A site made of a β-strand and its flanking loops poses a double chemical problem: a partner has to replace the water around exposed backbone groups while fitting its side chains to both hydrophobic and charged neighbours. Here the site belonged to a metal-binding protein from Geodermatophilaceae, possibly a single domain of it, and the partner was a 94-residue minibinder. Nothing was measured; all structures and effects on binding were computed.

Target sequence: MSRRPVPGGDAGGPLVALCVGHRCAALRRLAGTADGVDQLAEAVRHTTGAVLVTADCLGRCDRAALAGLAHRSPGTGRPGPALWVSEVQTPERTAGLVAWVNAGGPGVAGTATDLPECLRAAVAGVGPPLRPA

Starting binder: GNVRVRAKNAKIKKVKKTKKDGVEIVEKEVEVPDDEDLEIVIPTEGNREAVIFIPPNFPDGESFEKYFPGGRRVFVTTIRDGNTRTFRIRVRLQ

The two are predicted to dock like this:
């Protein structure tokens, strides 16, 4: 059996790292966005090449709820630098994350230009993937 | 650590754990119906967890690499066979 070409190939896609630990969950409940994690998972399900990573802590619990937005490289799937966005539990930022994923993660790795404004305003940094605490 | 998989109808086919030079590698081979989500649960520091969510429409491939926060590397290879997808999951724990 000869090896056939890889069908379609991996064109990459958005990656979201999201804090879901106890404090982040409590903040979402207080903000009325407790379903935000499920909404984001649904957006990922419907966006080819998208990945969701949830973690109890992304290393800056004082900036909770924290999210990291990155792009997976075509072919390898390796994420590039993350844009770290603080306090994403708010209704506007929750909707912004979902919209960004549904749109296929528009933008260039490491830049905030194409993010919804509510997310762009909350960018706390650009860097390598966060270490779990 | 204990790497786990979660899916509604996942079947664990193979599990292998090795340790070399202080680096632990966990491998699992898992069959999942082709219309189901897969979650890969990876232990992190302090009894915490991180979860990689892989939806049904994720691109097939012989191998790919995801760089996981905290220095862990996750390699996932998927092959579709009829109505199932076989995942070979390799996690390097440090």
């Amino acid at each position: 059996m000869s090896r056939r070409p890889v069908p379609g190939g991996d064109a990459g896609g958005p990656l979201v790292a999201l804090c879901v630990g106890h404090r982040c969950a409590a903040l979402r409940r207080l903000a009325g966005t407790a379903d935000g994690v499920d909404q984001l998972a649904e957006a990922v399900r419907h966006t080819t090449g998208a990945v969701l990573v949830t973690a109890d802590c992304l290393g800056r619990c004082d900036r909770a709820a924290l999210a990291g937005l990155a792009h997976r490289s075509p072919g390898t799937g390796r994420p590039g630098p993350a844009l770290w966005v603080s306090e994403v539990q708010t209704p506007e930022r929750t909707a912004g994350l979902v919209a960004w994923v549904n749109a296929g993660g528009p933008g260039v790795a490491g830049t905030a230009t194409d993010l919804p404004e509510c997310l762009r305003a909350a960018v706390a940094g650009v860097g390598p993937p966060l270490r779990p605490a | 650590g204990n790497v786990r998989v979660r899916a509604k109808n996942a079947k664990i086919k193979k599990v292998k754990k090795t340790k070399k030079d202080g680096v632990e590698i966990v491998e699992k081979e898992v069959e999942v119906p082709d219309d189901e989500d897969l979650e890969i649960v990876i232990p992190t520091e302090g009894n915490r967890e991180a979860v990689i969510f892989i939806p049904p429409n994720f691109p097939d491939g012989e191998s790919f690499e995801k760089y996981f926060p905290g220095g862990r590397r996750v390699f996932v290879t998927t092959i579709r066979d009829g109505n199932t997808r076989t995942f070979r999951i390799r996690v390097r724990l440090q």

Initially, the binder's fifth strand paired with the target through backbone hydrogen bonds, from Glu49, Val51 and Phe53 to target Asp56, Thr54 and Leu52, respectively. The following loop and sixth strand added side-chain contacts.

## Design 1

The F53R, Y67R variant was built from the starting binder and was predicted to bind far more weakly. Phe53 had rested against target Ala41, Val44 and Leu52, and Tyr67 against target Pro79. No reliable complex emerged with the arginines, plausibly because charge suited these nonpolar surfaces poorly.

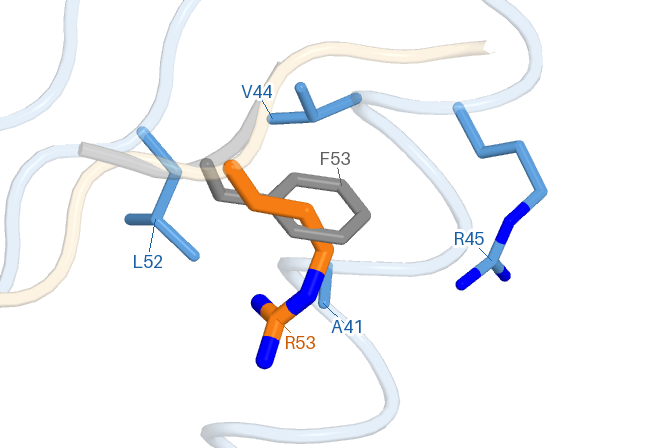
F53R overlaid on the earlier pose, with the old side chain gray, the new one orange, and target Ala41, Val44, Arg45 and Leu52 blue. These views use one predicted model apiece and draw its polar contacts as dashes; a bond that most other predictions lack is treated as absent in the text.

## Design 2

As a result of I52Y and P55V, much predicted affinity was lost. Ile52 had only grazed the target strand, while Pro55 lay against target Val44 and Arg45. The binder's placement became uncertain, perhaps through crowding by tyrosine or loosening of the proline's loop.

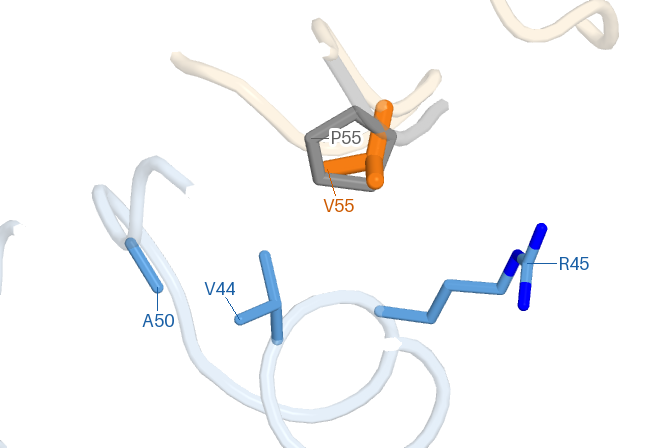
P55V beside target Val44, Arg45 and Ala50.

## Design 3

My reading of the prediction was that R48S with A50P greatly weakened binding. Arg48 had contacted target Asp56 and Cys57, and Ala50 target Ala55. Proline may have distorted the pairing strand, although either substitution could explain why no convincing complex remained.

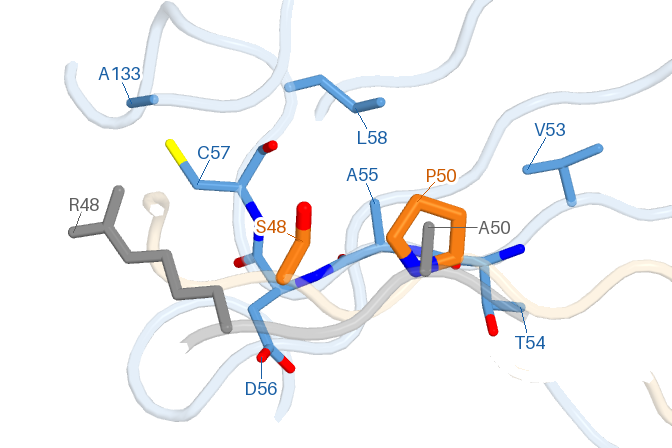
R48S and A50P overlaid on the earlier pose, near target Ala55, Asp56 and Cys57.

## Design 4

Introducing V51F gave a steep decline in predicted binding. Val51 had paired with target Thr54 through its backbone, yet the phenylalanine variant found no dependable placement. I suspect the compact, β-branched valine supported that stretch of strand better than a bulky ring.

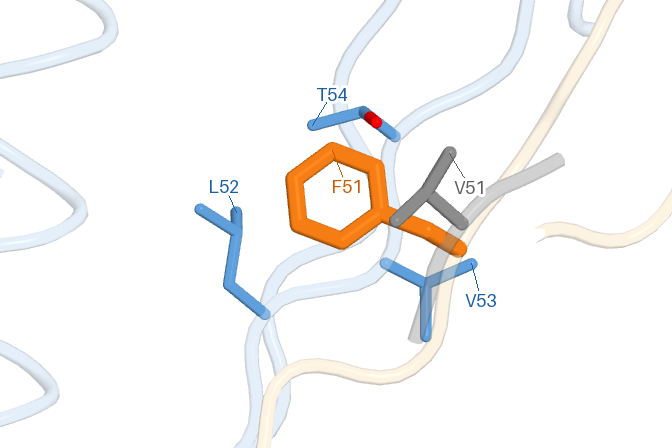
V51F overlaid on the earlier pose, near target Leu52, Val53 and Thr54.

## Design 5

Per the model, binding after V51Y moved sharply downward from the running best. The pairing with target Thr54 could no longer be assigned. An added hydroxyl offered no rescue, suggesting that aromatic bulk itself was unwelcome.

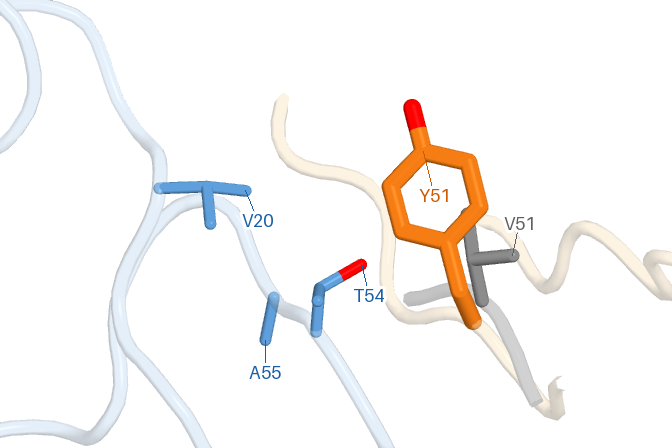
V51Y overlaid on the earlier pose, near target Val20, Thr54 and Ala55.

## Design 6

The R48L variant, built from the running best, was predicted to be much the weaker binder. Arginine had lain against target Asp56 and Cys57; leucine left the docking unresolved. A branched hydrocarbon was probably a poor neighbour for the aspartate's carboxylate.

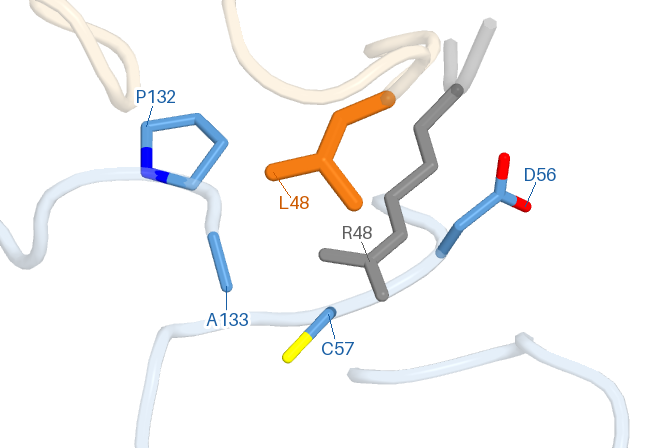
R48L overlaid on the earlier pose, near target Asp56, Cys57 and Ala133.

## Design 7

With D37G, F53Y and F68L, computed affinity fell heavily. Asp37 had formed a salt bridge with target Arg45, Phe53 had covered the patch around target Val44, and Phe68 had touched target Val53. Without a trustworthy new complex, the lost charge could not be separated from altered packing.

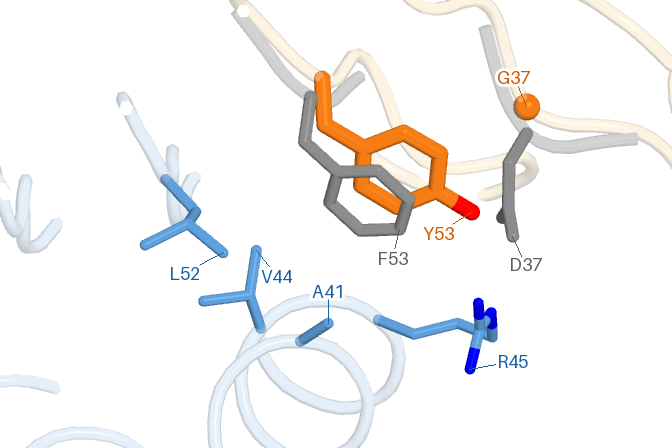
F53Y and D37G overlaid on the earlier pose, near target Val44, Arg45 and Leu52.

## Design 8

My reading of the model was that R48G, E49F and K66V greatly strengthened binding, making this the running best. Lys66 had scarcely reached the target, whereas Val66 settled against target Val53, as did binder Ile52. Gly48 only brushed target Asp56, to which Phe49 kept a hydrogen bond from its backbone.

Elsewhere, binder Ser63 gained a hydrogen bond to the backbone of target Thr76, Pro59 shifted from target Asp10 to Thr48, and Phe53 left target Ala41. Better hydrophobic cover for Val53 seemed a likely benefit, but no substitution was tested alone.

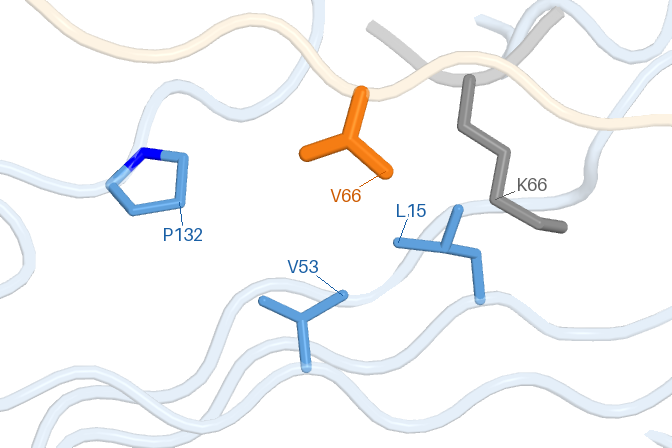
K66V near target Leu15, Val53 and Pro132, with the old binder overlaid on the new pose.

## Design 9

After N57E, F64W and Y67F, modelled binding dropped steeply. Asn57 had hydrogen-bonded to the backbone of target Arg45, while Phe64 and Tyr67 met target Val51 and Pro129, respectively. No clear binding mode survived; glutamate's inability to donate a hydrogen bond or tryptophan's size might have been responsible.

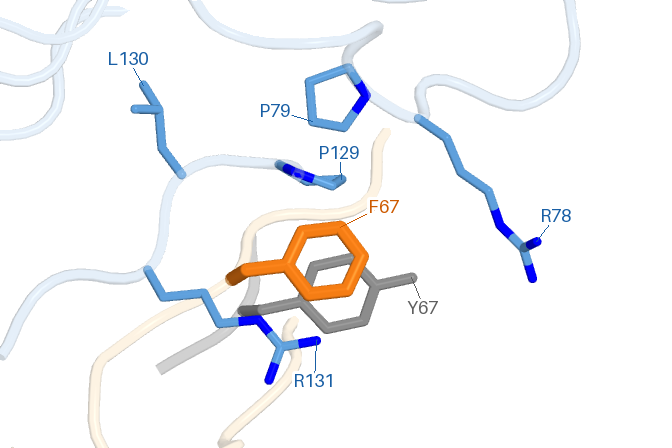
Y67F overlaid on the earlier pose, near target Pro79, Pro129 and Arg131.

## Design 10

Per the model, P55E, E62Q and F68Q moved binding far downward. Pro55 had leaned on target Val44 and Arg45, and Glu62 had formed a salt bridge with target Arg72; Phe68 by then lacked a persistent partner. The variant could not be placed reliably, possibly for want of loop rigidity or charge pairing.

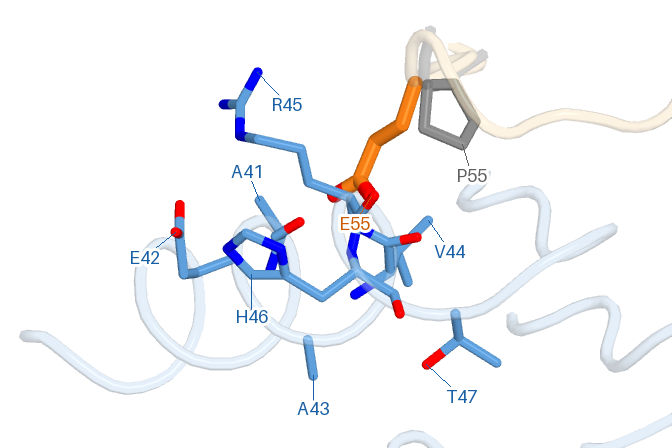
P55E overlaid on the earlier pose, near target Val44, Arg45 and His46.

## Design 11

Built from the running best, the F64D variant was a far weaker predicted binder. Phe64 had covered target Val51, and aspartate yielded no credible complex. This single substitution suggested that the position needed nonpolar surface, despite the target arginines nearby.

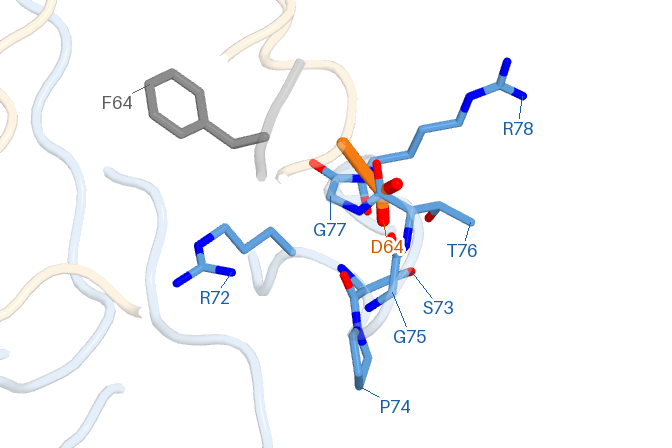
F64D overlaid on the earlier pose, near target Arg72, Thr76 and Arg78.

## Design 12

As a result of F53L, N57G and S63D, predicted affinity was neither appreciably gained nor lost, and the running best stood. Leu53 preserved backbone pairing and packing with target Leu52, while trading target Val44 for Ala41. The hydrogen bonds from binder positions 57 and 63 disappeared, and Asp37 added packing against target Arg45. Leucine apparently served the hydrophobic patch adequately in this combination.

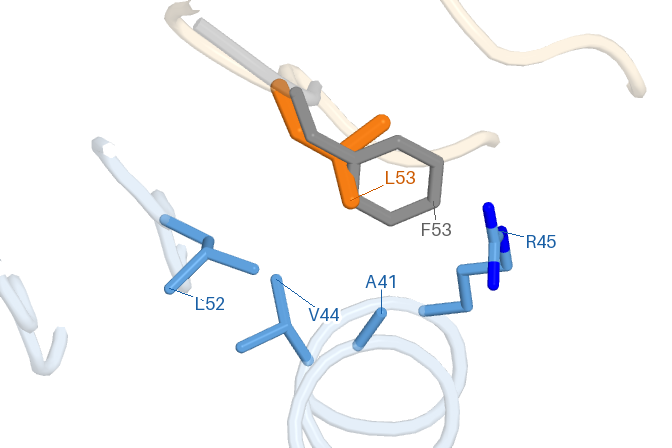
F53L beside target Ala41, Val44 and Leu52.

## Design 13

My expectation from the model was that V51K, E62Q and Y67P weakened binding. Lys51 retained the backbone pairing with target Thr54, and Pro67 touched target Pro79 and Leu130 as well as Pro129. Gln62, however, lay against target Asp10 without the salt bridge to Arg72, and contacts with target Thr48 and Thr76 lapsed. Those losses may have outweighed the added packing.

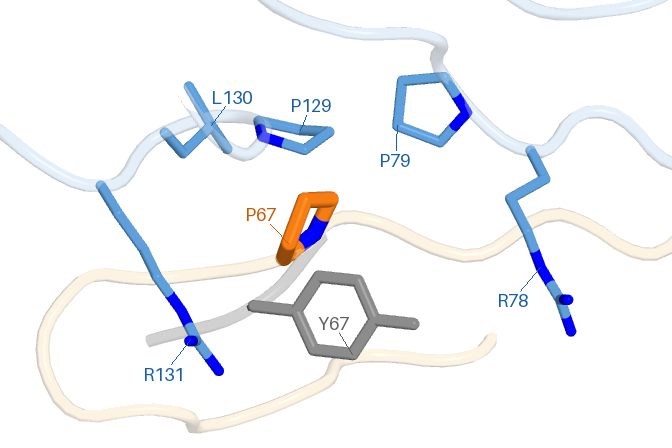
Y67P beside target Pro79, Pro129 and Leu130.

## Design 14

Introducing F49N, I52K and F68M brought a large decline in predicted binding. Phe49 had bonded to target Asp56 through its backbone, and Phe68 had no lasting contact, but Ile52 had helped cover target Val53. Lysine beside that valine was my main suspect, though there was no reliable structure to check.

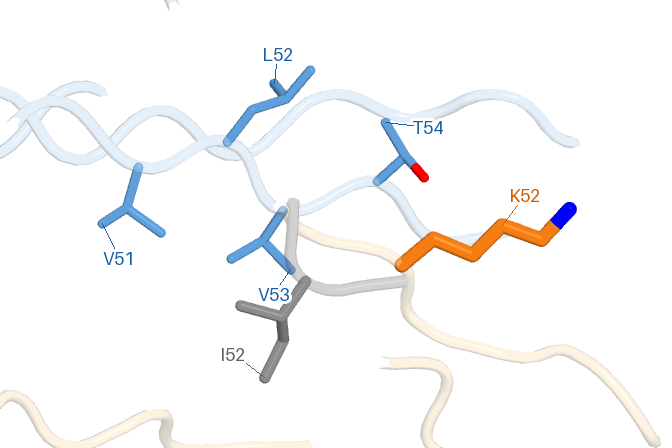
I52K overlaid on the earlier pose, near target Val51, Val53 and Thr54.

## Design 15

Per the model, binding after N2P and G48R moved upward, and both were carried into the running best. Where glycine had only skimmed target Asp56, the restored arginine lay against Asp56 and Cys57. Binder Thr44 also gained packing and a hydrogen bond with target Ala133, although Glu62 approached the like charge of target Asp10. Position 2 made no sustained contact before or after, so arginine was the likelier, though unproven, contributor.

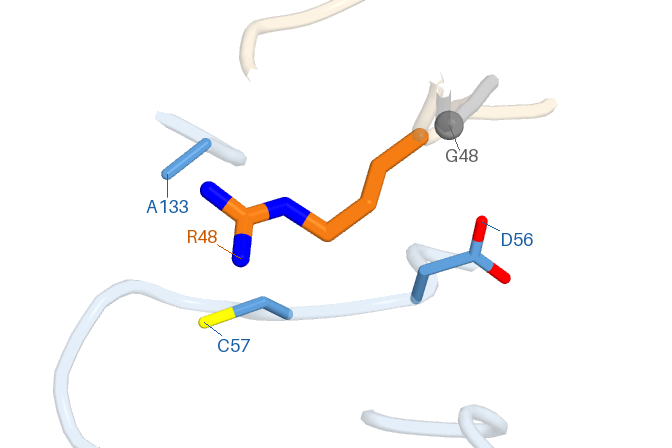
G48R beside target Asp56, Cys57 and Ala133.

## Design 16

The I52V, E62L, F75R variant of the new running best was predicted to bind far more weakly. It shortened the side chain against target Val53, removed the salt bridge to target Arg72, and put charge where Phe75 had grazed target Thr76. Its placement was uncertain, and any relief of repulsion from target Asp10 evidently failed to compensate.

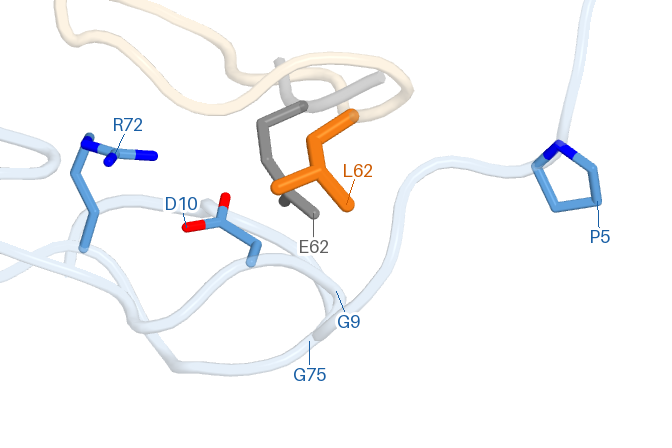
E62L beside target Asp10 and Arg72.

## Design 17

Through T44L, V51I and F64D, much computed affinity was lost. Thr44 had engaged target Ala133, Val51 target Thr54, and Phe64 target Val51 and Arg72; no well-defined interface remained. F64D had already been damaging alone, so this said little about its companions.

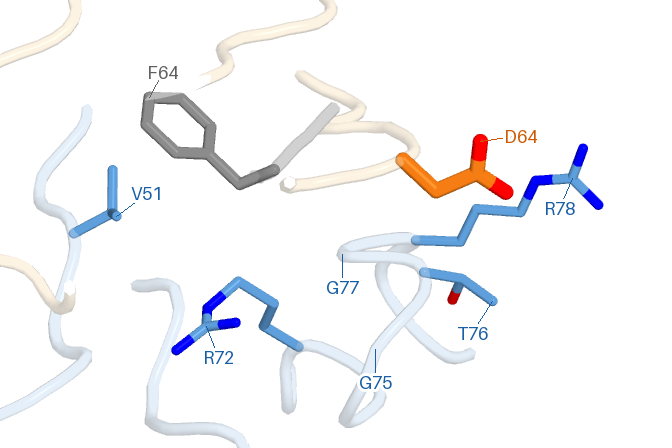
F64D overlaid on the earlier pose, near target Val51 and Arg72.

## Design 18

Judging by the prediction, D37S, E45L and E65I greatly weakened binding. Asp37 and Glu65 had formed salt bridges with target Arg45 and Arg78, while Glu45 hardly reached target Ala133. Removing these acids probably spoiled the charge match, and the binder no longer docked convincingly.

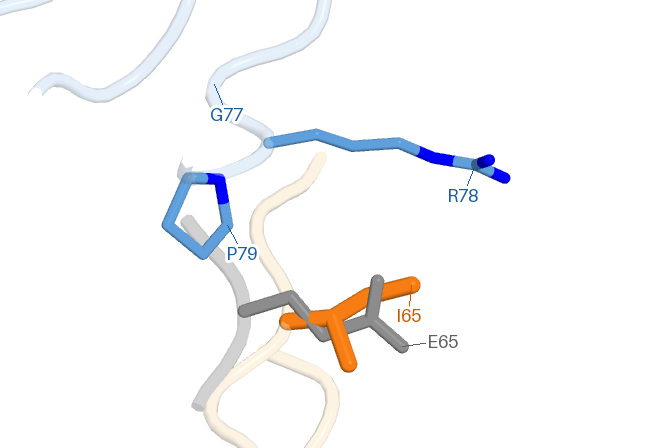
E65I beside target Gly77, Arg78 and Pro79.

## Design 19

Introducing F49R gave an improvement in predicted binding, and it was kept. Arg49 made the same backbone hydrogen bonds to target Asp56 as phenylalanine had, while Ser63 lost its bond to target Thr76. The contacts therefore did not explain the gain, though longer-range attraction to Asp56 was a possibility.

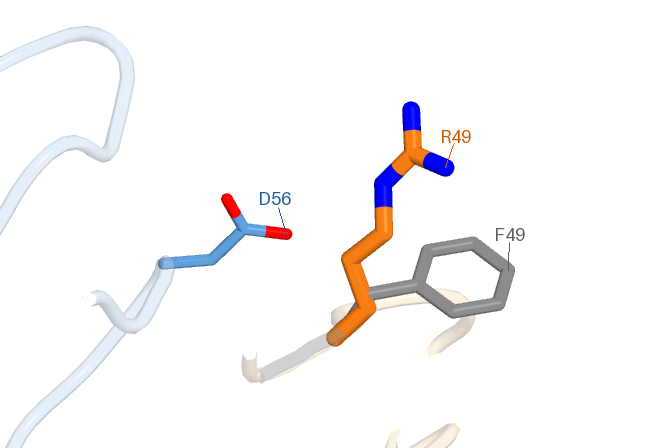
F49R beside target Asp56.

## What the predictions favored

Design 19 was the best overall, predicted to bind far better than the start, with the net substitutions N2P, E49R and K66V.

Final binder: GPVRVRAKNAKIKKVKKTKKDGVEIVEKEVEVPDDEDLEIVIPTEGNRRAVIFIPPNFPDGESFEVYFPGGRRVFVTTIRDGNTRTFRIRVRLQ

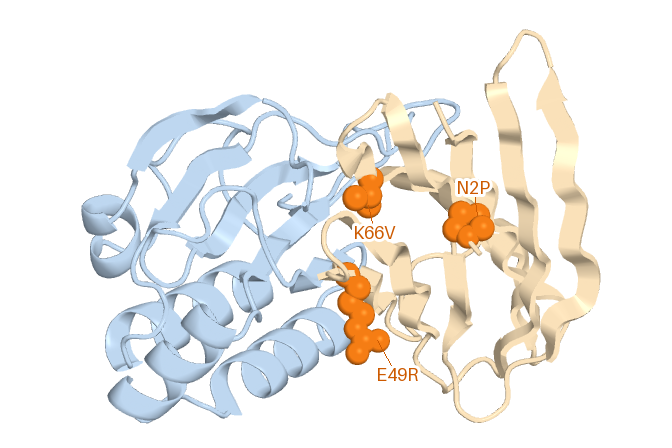
The final complex, with the target pale blue, the binder pale orange and side chains differing from the start as orange spheres.

The predictions favored backbone pairing from binder positions 49, 51 and 53, surrounded by hydrophobic side chains. Phe53 covered target Ala41, Val44 and Leu52, with leucine tolerated in one combination. Ile52 and Val66 covered target Val53, Phe58 and Phe64 met target Val51, Pro55 rested on the target helix, and Tyr67 lay against target Pro79 and Pro129. Around this core, the preferred charges were complementary: arginines at binder positions 48 and 49 near target Asp56, and acids at 37 and 62 facing target Arg45 and Arg72.

The clearest things to avoid in the binder were aromatic rings at 51, leucine at 48 and aspartate at 64, each predicted to be harmful alone. Proline within the pairing strand, positive charge at 52 or 53, and removal of the salt-bridging acids also looked unfavorable, although that evidence came only from combined substitutions.